A binder at this site on a carboxylesterase from Pseudomonadota faced a mixed chemical problem. Nonpolar side chains lay beside acidic ones and exposed backbone, and covering such a surface means replacing the hydrogen bonds its polar groups make with water. All structures and outcomes here were predicted by a model, and none was measured.

The target sequence was: MLEKITLEPQALATASIIWLHGLGADGHDFVPIAEELGLLQVRYIFPHAPVRPISLNNGYPMRGWYDIFGLGLDSQQDEAGIRAMQSEIETLVQDEIARGIPAERILLAGFSQGGAMALQTALRYPHKLAGVLALSTYLPLKPTLATEKHAANQATPIFMAHGTDDSVILPATAAISRDVLRDNGYALEWHTYDMPHSVCAEEIDDIRQFLQRVLS

The starting nanobody, numbered sequentially along its chain, was: EVQLVESGGGLVQPGGSLRLSCAASGFSFRISYMSWVRQAPGKGLEWVAVIGPFDARIDYVDSVKGRFTISRDNAKKSLYLQMNSLRAEDTAVYYCARTSWGAYARSVEGIDVRGQGTLVTVSS

The first variant carried I31W in CDR1, where the binder's Ile31 had rested against target Val199, Cys200, Ala201 and Ile204. Predicted binding improved, and the edit was kept. Trp31 gave up Ala201 but reached target Ile33 and Glu36, while binder Trp101 traded target Ile33 for Asp29. The broad indole probably spanned this patch more fully.

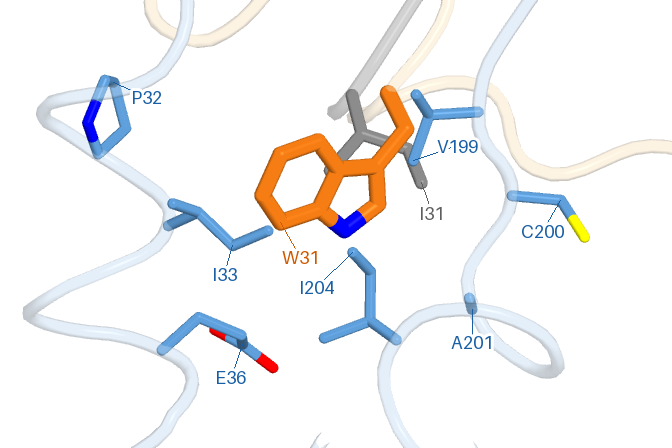
I31W is shown with the old side chain gray, the new one orange and target residues blue, including Ile33, Glu36, Cys200 and Ile204. Dashes in these pictures mark polar contacts in a single prediction; the text follows the consensus of the predictions, so the two can differ.

Y33R replaced a CDR1 tyrosine that hydrogen-bonded to target Asp29. The calculation strongly disfavored it and could not place the binder reliably. Arginine can pair with aspartate, but opposite charge was apparently no substitute for the tyrosine's shape.

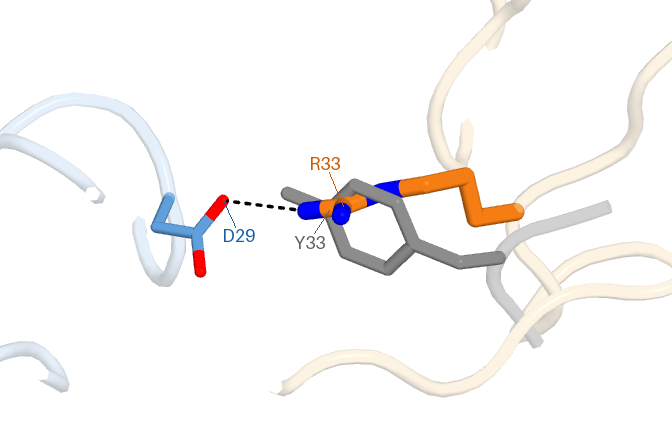
Y33R is shown beside target Asp29.

R57L+R98M changed two binder arginines. Arg57 in CDR2 had touched target Ala25, hydrogen-bonded to the Gly24 backbone and formed a salt bridge with Asp29, while Arg98 in CDR3 lay against target Pro196. This variant was expected to be a much weaker binder. Leu57 merely touched Asp29, Met98 still met Pro196, and binder Trp101 lost its hydrogen bond to target Ser198. Lost polar contacts may have contributed, but neither edit could be blamed alone.

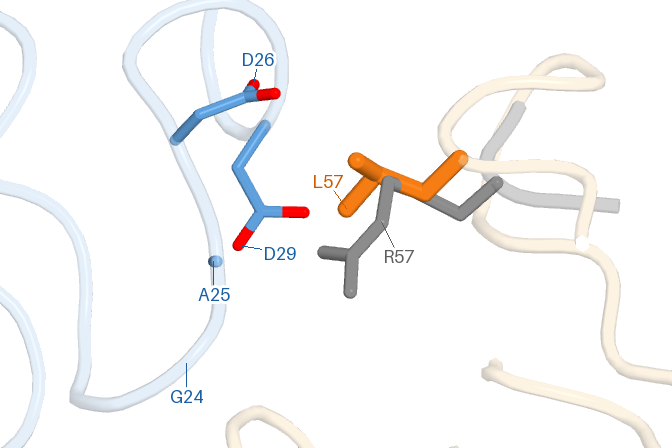
R57L is shown with target Gly24, Ala25, Asp26 and Asp29.

In CDR3, A103G removed a methyl group that contacted target Leu23 and Met62, at a residue whose backbone also hydrogen-bonded to that of Leu23. Predicted binding was reduced. Glycine kept the hydrogen bond but lost the nonpolar contacts, and it may also have loosened the loop.

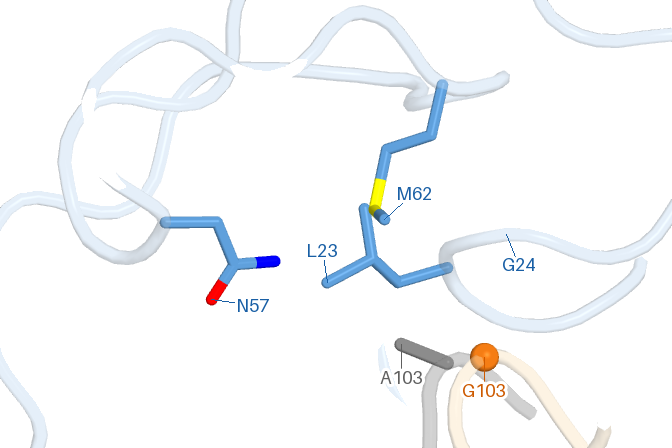
A103G is shown with target Leu23, Gly24, Asn57 and Met62.

Next door, G102M gave a side chain to a binder glycine that only grazed target Leu23. By the model, this variant was far less likely to bind, and no dependable complex emerged. Possibly the methionine had no room, or the loop needed backbone angles that glycine adopts most easily.

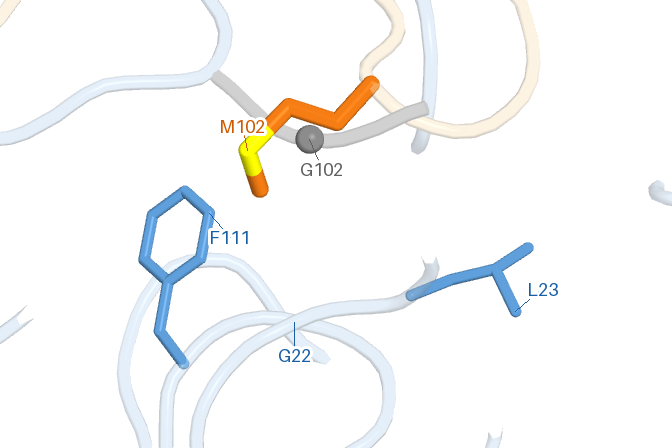
G102M is shown near target Gly22, Leu23 and Phe111.

S28N altered a CDR1 serine that sat against target Cys200 and hydrogen-bonded to the backbone of Ala201. The edit was predicted to weaken binding. Asn28 only brushed Ala201, suggesting that the longer amide could not reproduce the short hydroxyl's geometry.

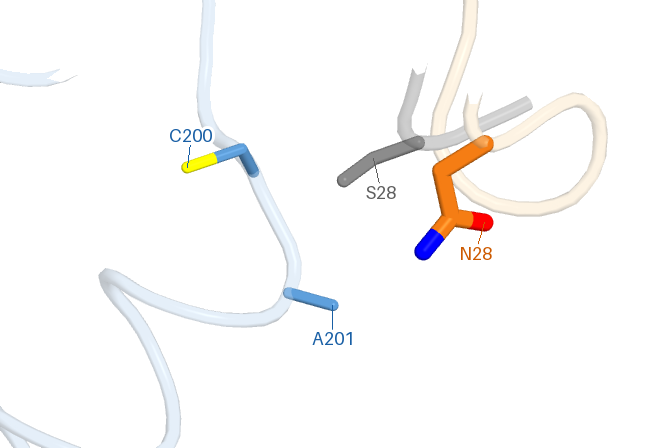
S28N is shown beside target Cys200 and Ala201.

Y104M exchanged a CDR3 tyrosine that made glancing contact with target Leu56, Asn57 and Val168. The calculation favored it, and it joined I31W in the best design so far. Met104 only skimmed Val168, and binder Arg57 lost its salt bridge to target Asp29, so the contacts did not explain the gain.

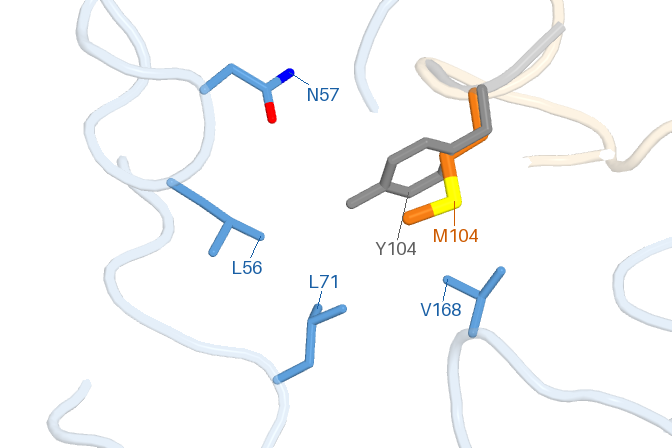
Y104M is shown with target Leu56, Asn57, Leu71 and Val168.

W101Q replaced the CDR3 tryptophan lying among target Asp29, Phe30, Phe111, Ser198 and Val199, with hydrogen bonds to Ser198 and, backbone to backbone, His197. Predicted binding fell sharply. The model found no trustworthy arrangement, perhaps because a smaller, polar amide could not fill this partly aromatic pocket.

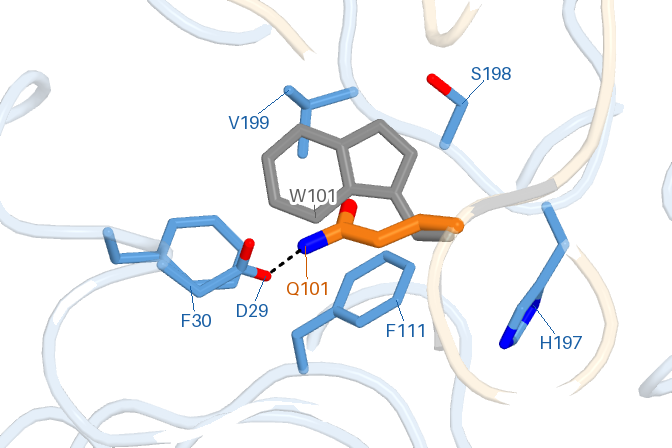
W101Q is shown among target Phe30, Phe111, His197 and Ser198.

W101M put methionine in place of the same tryptophan and its contacts. The variant was expected to be a weaker binder than the best design so far. Met101 retained target Phe30, Phe111, Ser198 and the His197 backbone bond, but lost Asp29, Val199 and the hydrogen bond to Ser198. A flexible nonpolar chain seemed to replace the indole only in part.

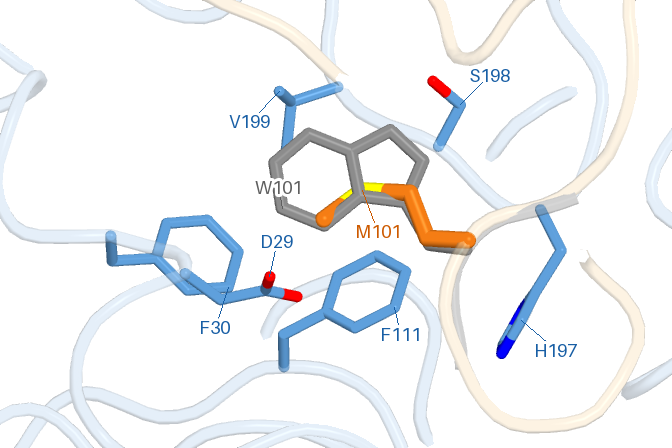
W101M is shown among target Asp29, Phe30, Phe111 and Val199.

R106N changed a CDR3 arginine that had no persistent contact with the target at this stage. Predicted binding was essentially unchanged, and the edit was not carried forward. Asn106 likewise found no lasting partner, consistent with a peripheral position.

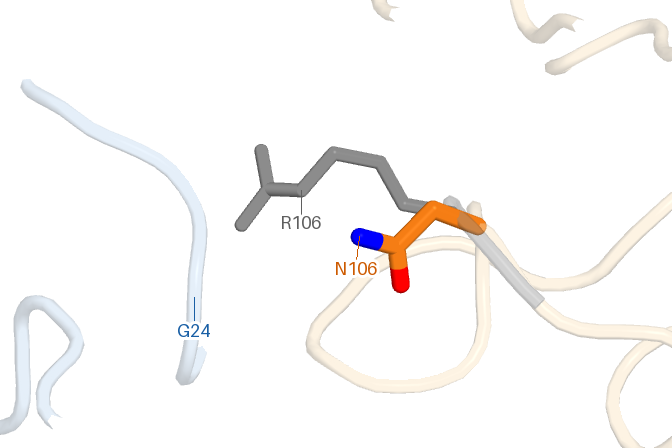
R106N is shown near target Gly24.

With Y33H, histidine replaced the binder tyrosine that both leaned on and hydrogen-bonded to target Asp29. The edit was predicted to weaken binding greatly. His33 kept a hydrogen bond but lost the packing. Together with Y33R, this suggested that the phenol's size and reach mattered beyond simply offering a donor.

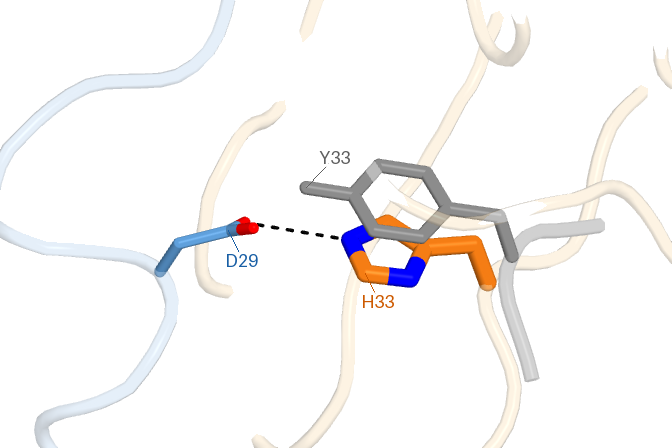
Y33H is shown beside target Asp29.

R98Q removed the charge from the binder arginine resting on target Pro196. The calculation disfavored it. Gln98 still touched the proline, so the local contacts offered little explanation. Arginine's charge or length may have supported CDR3, which would also fit the result of R57L+R98M.

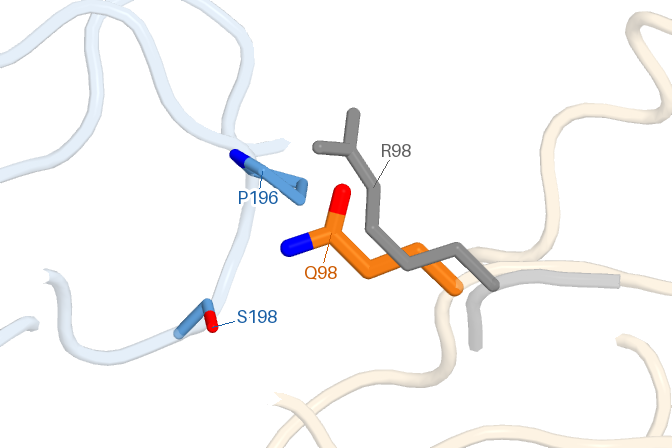
R98Q is shown with target Pro196 and Ser198.

R30K+F54S edited CDR1 and CDR2 together. Binder Arg30 had formed a salt bridge with target Glu36, and binder Phe54 had lain against target Pro32. The variant was more likely to bind, by the model, and both edits were kept. Lys30 and Ser54 preserved those contacts, binder Ala56 gained target His28, and Trp31 exchanged target Val199 for Cys200 and Ala201. The loops may have settled more snugly, though neither edit was tested separately.

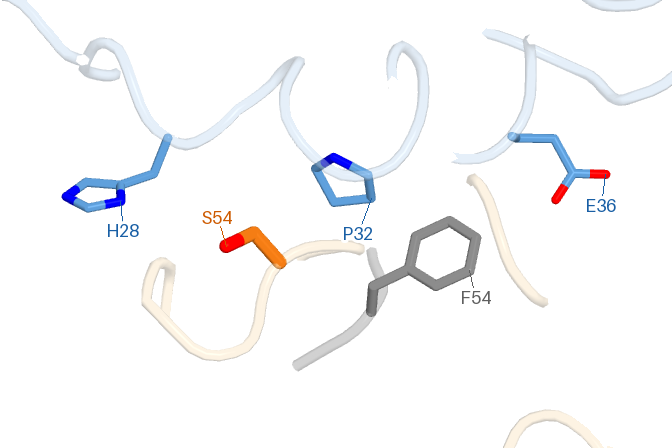
F54S is shown with target His28, Pro32 and Glu36.

R57G removed a binder side chain that by now formed salt bridges with target Asp26 and Asp29, touched Ala25 and hydrogen-bonded to the Gly24 backbone. Predicted binding stayed about the same, and arginine was retained. Gly57 had no stable target contact. The lost salt bridges may have barely repaid the cost of shedding water and immobilizing a long side chain.

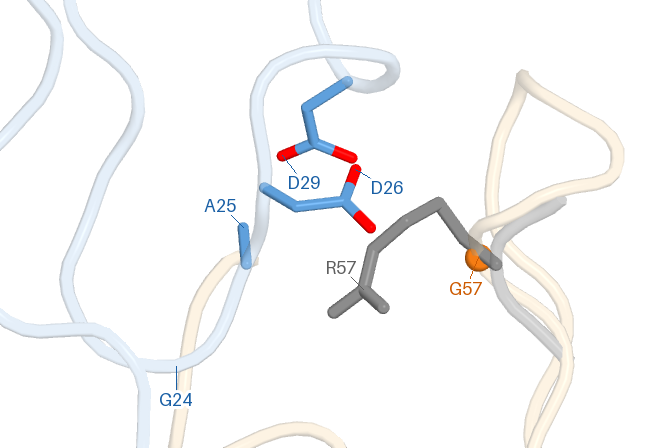
R57G is shown with target Gly24, Ala25, Asp26 and Asp29.

W101M+G102L changed both the binder tryptophan, whose pocket now also included target Ile33, and the glycine beside target Leu23. The pair was heavily disfavored by the calculation, which left the binder's placement uncertain. W101M alone had been less damaging in an earlier background, so a side chain at position 102 probably added to the harm, as G102M suggested.

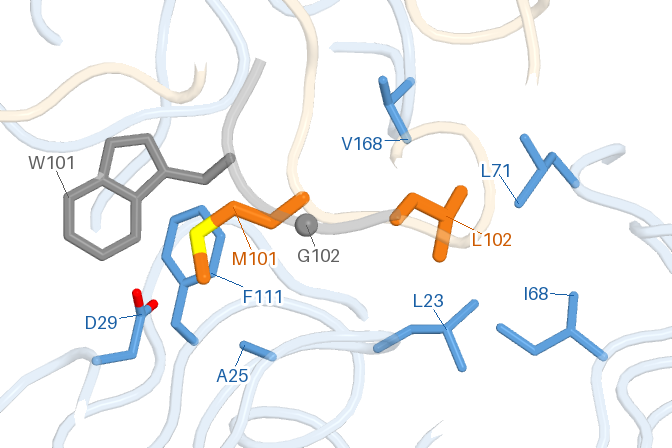
W101M+G102L is shown with target Leu23, Ala25, Asp29 and Phe111.

W101L substituted leucine for the tryptophan set against target Phe30, Phe111 and their neighbors. A far weaker binder was expected, and no convincing complex was obtained. Nonpolar character alone seemed insufficient, perhaps because branched leucine lacks both the indole's breadth and methionine's reach.

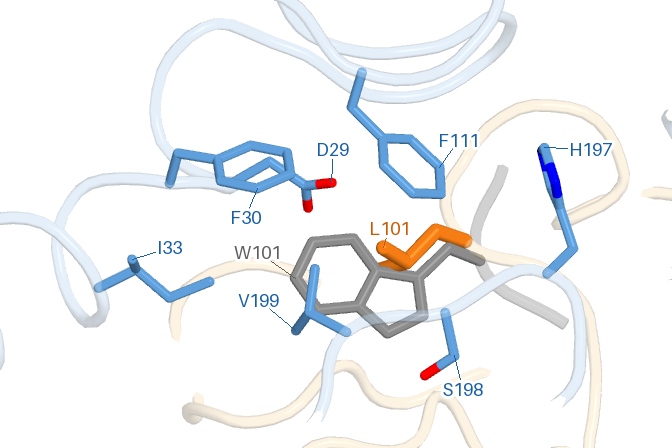
W101L is shown among target Phe30, Ile33, Phe111 and Val199.

W101N placed a short amide where the tryptophan had filled that pocket and bonded to target Ser198. Predicted binding was greatly reduced. Asn101 hydrogen-bonded to target Asp29 and kept Phe111 and the His197 backbone bond, but lost Phe30, Ile33, Ser198 and Val199. A new hydrogen bond apparently could not compensate for so much lost packing.

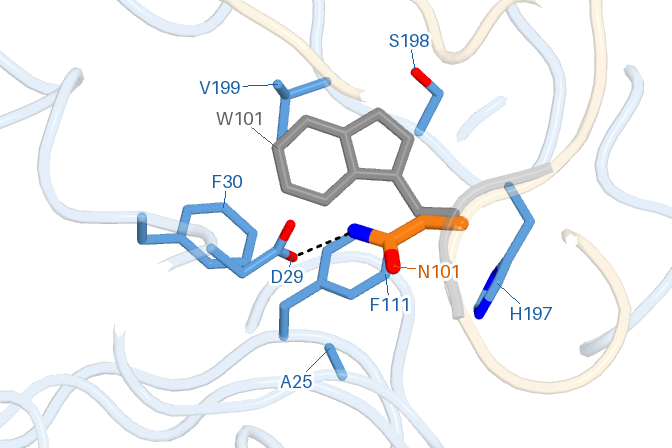
W101N is shown among target Asp29, Phe30, Phe111 and His197.

The best design overall carried R30K+I31W+F54S+Y104M and was predicted to bind far more strongly than the start, with a confidently modelled interface. Its sequence was: EVQLVESGGGLVQPGGSLRLSCAASGFSFKWSYMSWVRQAPGKGLEWVAVIGPSDARIDYVDSVKGRFTISRDNAKKSLYLQMNSLRAEDTAVYYCARTSWGAMARSVEGIDVRGQGTLVTVSS

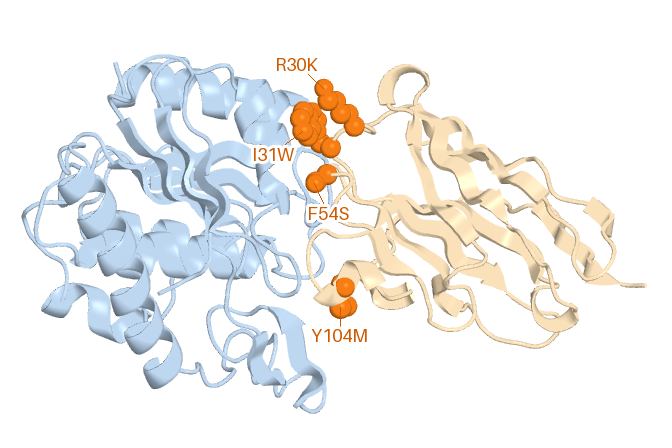
The final complex is shown with the target pale blue, the binder pale orange and the side chains that differ from the start as orange spheres.

The predictions favored an interface built around binder Trp101, Trp31 and Tyr33. Trp101 filled the pocket at target Phe30 and Phe111, Trp31 covered the patch around target Ile33 and Ile204, and Tyr33 both touched and hydrogen-bonded to target Asp29. Small residues were preferred nearby: Ser28 at the backbone of target Ala201, and Gly102 and Ala103 beside target Leu23.

The calculation also favored Arg98 against target Pro196, methionine over tyrosine at binder position 104, and Lys30 with Ser54 as a pair, facing target Glu36 and Pro32. Binder Arg106 and even the well-connected Arg57 each tolerated a replacement. The edits to avoid, by the model, were shrinking Trp101, adding bulk at Gly102 or Ser28, stripping the methyl from Ala103, neutralizing Arg98, and trading Tyr33 for a residue that merely offered a charge or a hydrogen bond.